Biochemist: Which surface does this antibody Fv cover on its target, a regulatory protein from an unclassified Caudoviricetes phage?

Structural biologist: A mostly helical patch with a short loop, mixing hydrophobic side chains with charged ones. All the structures and binding outcomes we discuss are computed, not measured.

Biochemist: The target sequence is MPRLAKSKEDKQRQSLVDAIDLYMIGKIRSGADSRTAARSLGIPYSTLNKRRQNPGSFTLREIQFIANVLNVSVPSLLGEKD

The starting Fv is VH: QVQLQQSDAELVKPGASVKISCKASGYISTDSYMHWVKQKPEQGLEWIGYIELSDGGTKYNEKFKGKATLTADKSSSTAYMQLNSLTSEDSAVYFCKMNGDGYWGQGTTLTVSS VL: DIVMTQSQKFMSTSLGNRVSVTCKASQNIVYELAWFQQKPGQSPKTLIYSISYRNSGVPDRFTGSGSGTDFTLTINNVQSEDLAEYFCQQFEDGVMTFGGGTKLEIK

Backbone model:
Amino acid sequence: MPRLAKSKEDKQRQSLVDAIDLYMIGKIRSGADSRTAARSLGIPYSTLNKRRQNPGSFTLREIQFIANVLNVSVPSLLGEKD
Amino acid sequence: QVQLQQSDAELVKPGASVKISCKASGYISTDSYMHWVKQKPEQGLEWIGYIELSDGGTKYNEKFKGKATLTADKSSSTAYMQLNSLTSEDSAVYFCKMNGDGYWGQGTTLTVSS
Amino acid sequence: DIVMTQSQKFMSTSLGNRVSVTCKASQNIVYELAWFQQKPGQSPKTLIYSISYRNSGVPDRFTGSGSGTDFTLTINNVQSEDLAEYFCQQFEDGVMTFGGGTKLEIK
């Protein structure tokens, strides 16, 4: 069985999770809770946790909204140069 | 850095009510949560509840529903906790605490004595 | 509610040693795990937020680590001023709970 080259996609998924974690931690540091912080990313916290465990499950709409909230491009959110 | 300053210690009789204040100074995010915590000597810490500073939304530990009422005044950056129908079991130190890396208040000692 | 368990109620050590305070959660914690210190007669002081981030002014000899349900506060090069009780705390699901505390004594 041929193996898929997953290192690039795995790096993109990790970049997305890292960016989300940094945002969440920053919001919590300032006094918000995880539910409020996730809501500001446009996604319920329970859903965010599910997505975070399997980042390939993020929808394009979710990724675009997150990128907008973080004020970065979608390629940048995924660890790419734009 | 947020600093939390609580009101002075209270000595009250059973059946009375008290209102403890917690004034925040420094920058406070509009989506911040303020917690209230009870501590008795030789007992663990008990969470009473929180208030969202943005909209006054509250959540209470079931044990403290009817005992505690949490409010806030945005214009003065002050949160309040009212404790009703006081008994000796309510004698404790009460803290306010900002969520996240926020400071704890200095504590307010409540003594309920006949 | 997420139950936080600190199985070590008391620990004793000498100046300069390394100690680890452990905390176990009954459910996974992703973000909102904190450690705070309370010295006798004083209010609590937050040391670590979000599992591993030191609060402002906290010496770097305090480190937080862990994931899932298992969390550790490590104190390197213990100093005399570290005589205190140490608590873990969580707010992951909108209900705050605390560990029972670990009292650190310094010989």

Numbering runs sequentially along each chain. Binder residues carry VH or VL, and unmarked residues are the target's. What comes of Y to F at VH position 33, with D to N at VL position 93?

Structural biologist: That design scores above the start and becomes the running best. VH F33 gives up hydrogen bonds to D33 and T36 but keeps its backbone bond to G31 and its packing on A32 and D33, so the hydroxyl seems dispensable. VL N93 only grazes Y45.

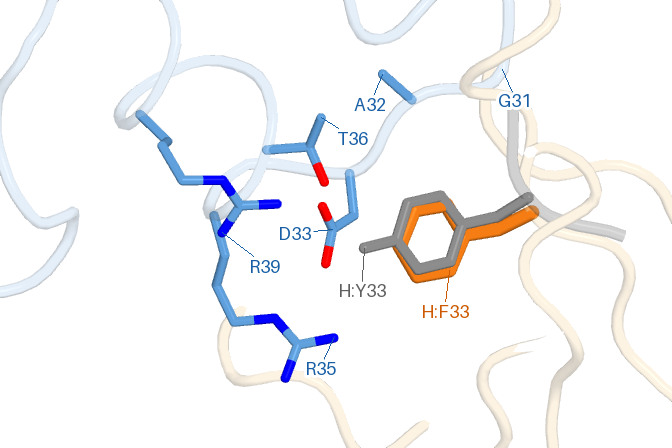
Y to F at VH position 33 near G31, A32, D33 and T36, with the old side chain gray, the new orange and target residues blue. Here and below, any dashes link polar atoms that lie close in one sampled model; some don't hold up in repeat predictions, and the text doesn't count them.

Biochemist: And Y to H at VL position 31, with F to L at VL position 91?

Structural biologist: It is predicted to bind far worse. VL H31 bonds to Y45 but loses the tyrosine's hydrogen bonds to D21 and R52, while VL L91 no longer rests on D33. Both smaller side chains may leave gaps.

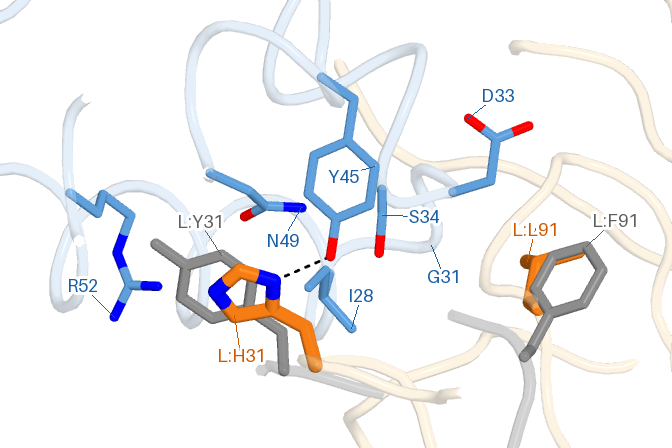
Y to H at VL position 31 and F to L at VL position 91, near D33, Y45 and R52.

Biochemist: What about N to G at VH position 99, with Y to F at VL position 31?

Structural biologist: This scores below the running best. Glycine loses the asparagine's bond to the A32 backbone. VL F31 packs broadly, but cannot hydrogen-bond to D21 or R52. Either loss could matter.

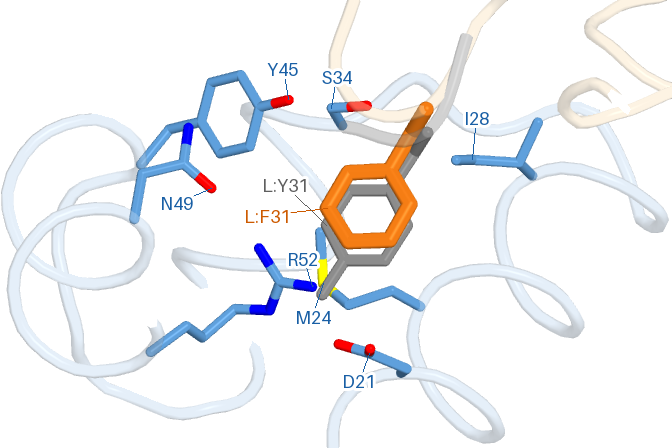
Y to F at VL position 31, near D21, M24, I28 and R52.

Biochemist: Next, D to Q at VH position 31 and V to R at VL position 30?

Structural biologist: The pair is predicted to be very damaging. A salt bridge to K27 becomes a neutral hydrogen bond, and arginine replaces a valine that lay against R52, probably bringing repulsion.

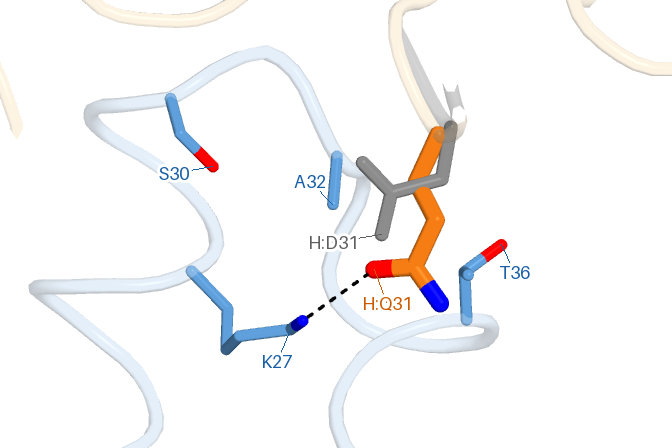
D to Q at VH position 31, near K27 and T36.

Biochemist: Take N to G at VH position 99 again, with VL substitutions E to G at position 32, N to A at position 55 and E to D at position 92.

Structural biologist: Predicted binding is tighter, so all four carry forward. VL G32 sheds packing but bonds to S34 through its backbone, and the shorter VL D92 bonds to both S34 and Y45. VH G99 makes little contact, and VL A55 none that lasts. The K27 salt bridge goes, while VH F33 and VH H35 gain bonds to the S30 and G31 backbones. Smaller residues may let the loop settle differently.

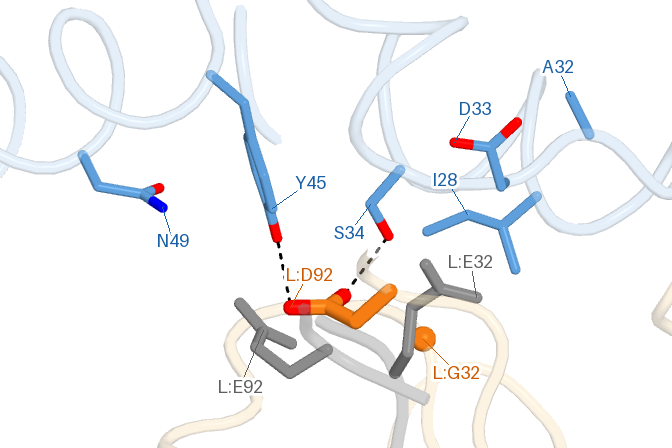
E to G at VL position 32 and E to D at VL position 92, near S34 and Y45.

Biochemist: How about Y to R at VL position 49 and Y to F at VL position 53?

Structural biologist: They score far below the running best. VL F53 still lies on I25, but the framework tyrosine against R29 becomes another positive charge, the likelier problem.

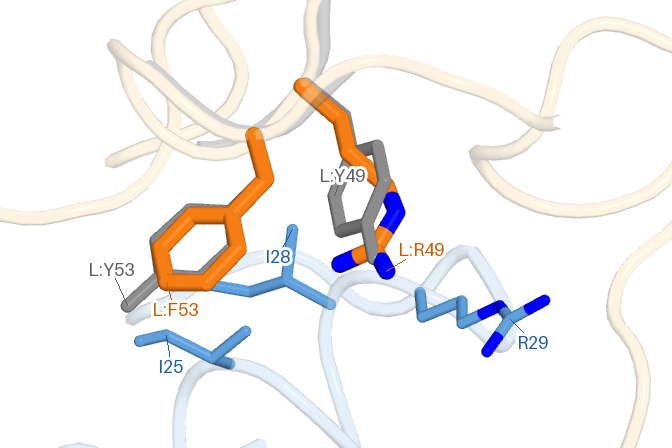
Y to R at VL position 49 and Y to F at VL position 53, near I25 and R29.

Biochemist: And H to Y at VH position 35, with Y to Q at VL position 49?

Structural biologist: Predicted binding is much weaker. The original residues bond to the G31 backbone and pack against R29, respectively. No reliable arrangement emerges for the new complex, so contacts cannot explain the drop.

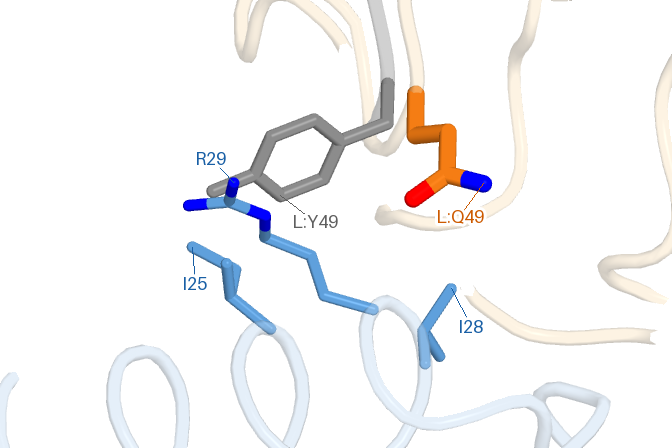
Y to Q at VL position 49, near I25, I28 and R29.

Biochemist: What of Y to I at VL position 53 and D to H at VL position 92?

Structural biologist: That is predicted to be strongly damaging. Isoleucine still meets I25. Histidine makes backbone bonds with S34 and R35 but loses the aspartate's bond to Y45, suggesting that a carboxylate suits this spot better.

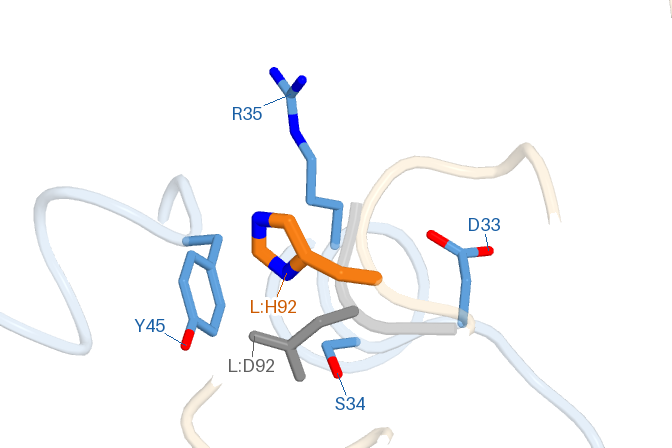
D to H at VL position 92, near S34, R35 and Y45.

Biochemist: Suppose we take V to I at VL position 30 and G to E at VL position 32?

Structural biologist: The design is predicted to bind far more weakly. Isoleucine shifts from N49 to R52. The restored glutamate contacts I28, D33 and S34, but VL Y31 loses its packing on R52 and VL G94 its bond to D33. The added bulk may displace its neighbours.

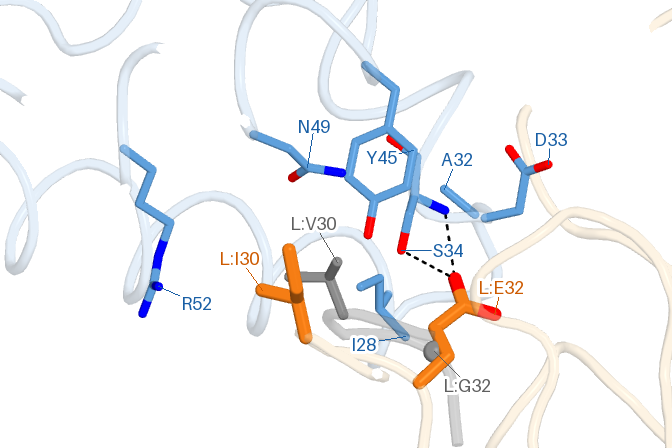
V to I at VL position 30 and G to E at VL position 32, near I28, S34 and R52.

Biochemist: Now G to N at VH position 100, with Y to F at VL position 31 again?

Structural biologist: This is predicted to be advantageous and becomes the running best. VH N100 keeps the backbone bond with R29, packs against it and adds a bond to the I28 backbone. VL F31 loses the hydroxyl's bonds but retains its packing and bonds to Y45 through its backbone. VL S56 also reaches R29. Since this phenylalanine appeared in a poorer design too, its partners probably matter.

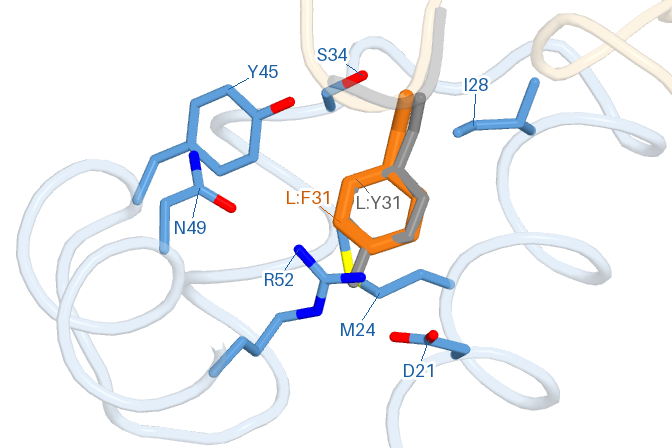
Y to F at VL position 31, near M24, I28, Y45 and R52.

Biochemist: What about V to I at VL position 30 with Y to W at VL position 49?

Structural biologist: It scores far below the running best. Isoleucine stays on N49. Tryptophan keeps R29 but trades I28 for I25, and VL S50 and VL S56 lose their holds on I28 and R29. The larger ring may crowd them, though the isoleucine has now featured in two large drops.

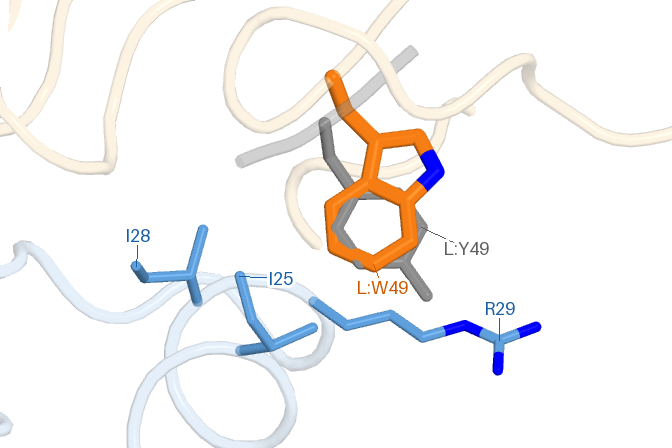
Y to W at VL position 49, near I25, I28 and R29.

Biochemist: And S to L at VH position 32, with Y to S at VL position 53?

Structural biologist: They are predicted to be tolerated, leaving the running best unchanged. Leucine packs against S30, which serine only brushed, while VL S53 nearly lets go of I25. The effects may be small or may cancel.

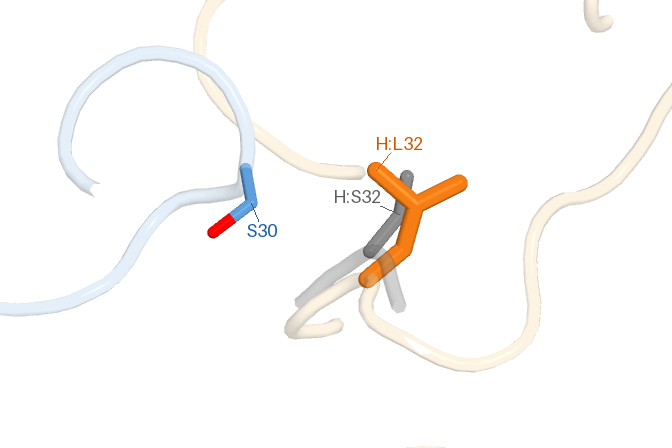
S to L at VH position 32, beside S30.

Biochemist: Then S to G at VH position 32 and H to A at VH position 35?

Structural biologist: That scores about level and is not kept. Glycine, like serine, hardly meets S30. Alanine loses the bond to G31, perhaps offset by VH Y50 bonding to D33 and T36 and VH K59 pairing with D33.

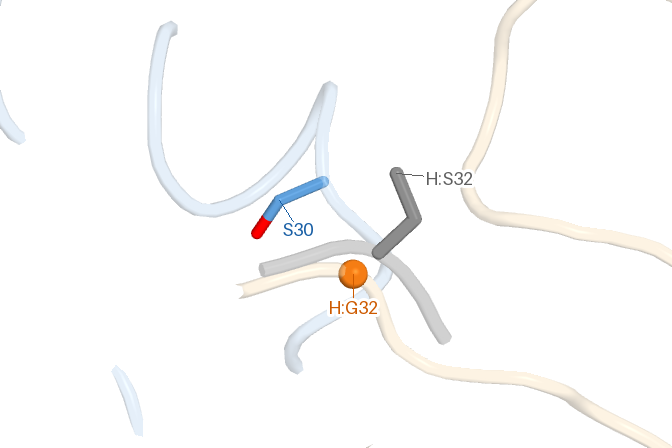
S to G at VH position 32, beside S30.

Biochemist: Consider G to Y at VH position 99, D to L at VH position 101, G to D at VL position 32 and Y to R at VL position 53.

Structural biologist: Together they are predicted to bind much worse. Tyrosine packs on R29, but leucine removes the salt bridge to it. VL D32 touches I28 and loses the S34 bond, while VL R53 stays on I25. The lost charge pair is a plausible cause among several.

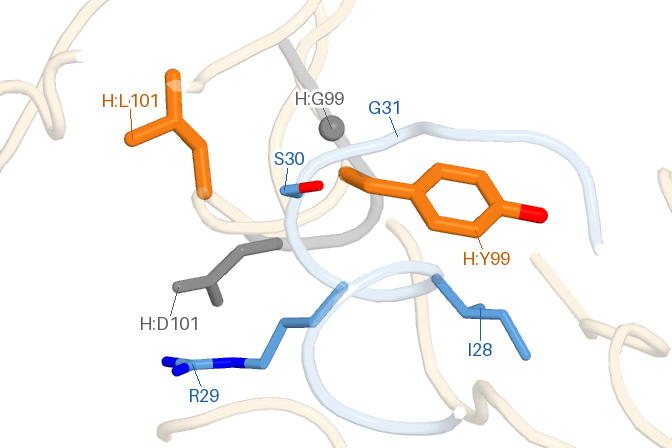
G to Y at VH position 99 and D to L at VH position 101, near R29.

Biochemist: And S to L at VH position 32, with F to D at VL position 31?

Structural biologist: Predicted binding is about unchanged, so the running best stands. Leucine again meets S30. VL D31 leaves D21 but still packs on M24, I28 and Y45, adding a hydrogen bond to Y45 and a salt bridge to R52 that may compensate for the missing ring.

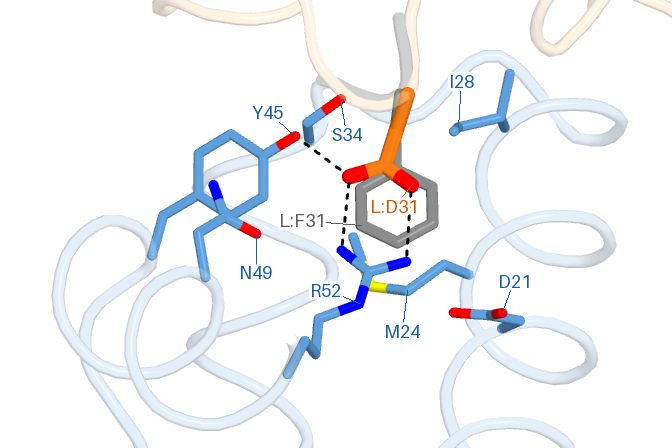
F to D at VL position 31, near I28, Y45 and R52.

Biochemist: Which design is best overall?

Structural biologist: The one that introduces VH N100 and VL F31, also carrying VH F33, VH G99, VL G32, VL A55, VL D92 and VL N93. It scores far above the start, with a confidently modelled interface. Its sequence is VH: QVQLQQSDAELVKPGASVKISCKASGYISTDSFMHWVKQKPEQGLEWIGYIELSDGGTKYNEKFKGKATLTADKSSSTAYMQLNSLTSEDSAVYFCKMGNDGYWGQGTTLTVSS VL: DIVMTQSQKFMSTSLGNRVSVTCKASQNIVFGLAWFQQKPGQSPKTLIYSISYRASGVPDRFTGSGSGTDFTLTINNVQSEDLAEYFCQQFDNGVMTFGGGTKLEIK

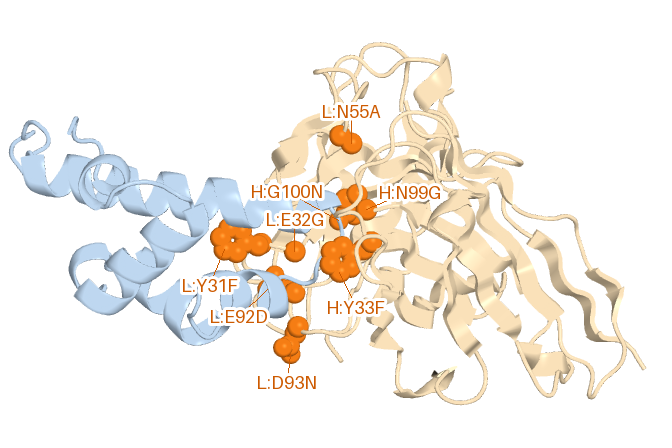
The final complex, with the target pale blue, the binder pale orange and side chains that differ from the start as orange spheres.

Biochemist: So what does this target want from a binder?

Structural biologist: The predictions favor surrounding R29 with an acid at VH position 101, asparagine at VH position 100 and tyrosine at VL position 49. VH F33 lies along the G31 loop, with glycines at VH position 99 and VL position 32 apparently leaving room. VL F91 covers A32 and D33, and VL D92 bonds to S34 and Y45. VL position 31 suits an aromatic ring against M24, I28 and Y45, or possibly an acid paired with R52, while VH position 32 seems permissive.

The predictions argue against positive charges facing R29 or R52, and against extra bulk at VL positions 30, 32 and 49. Because the substitutions come in groups, each preference remains an inference.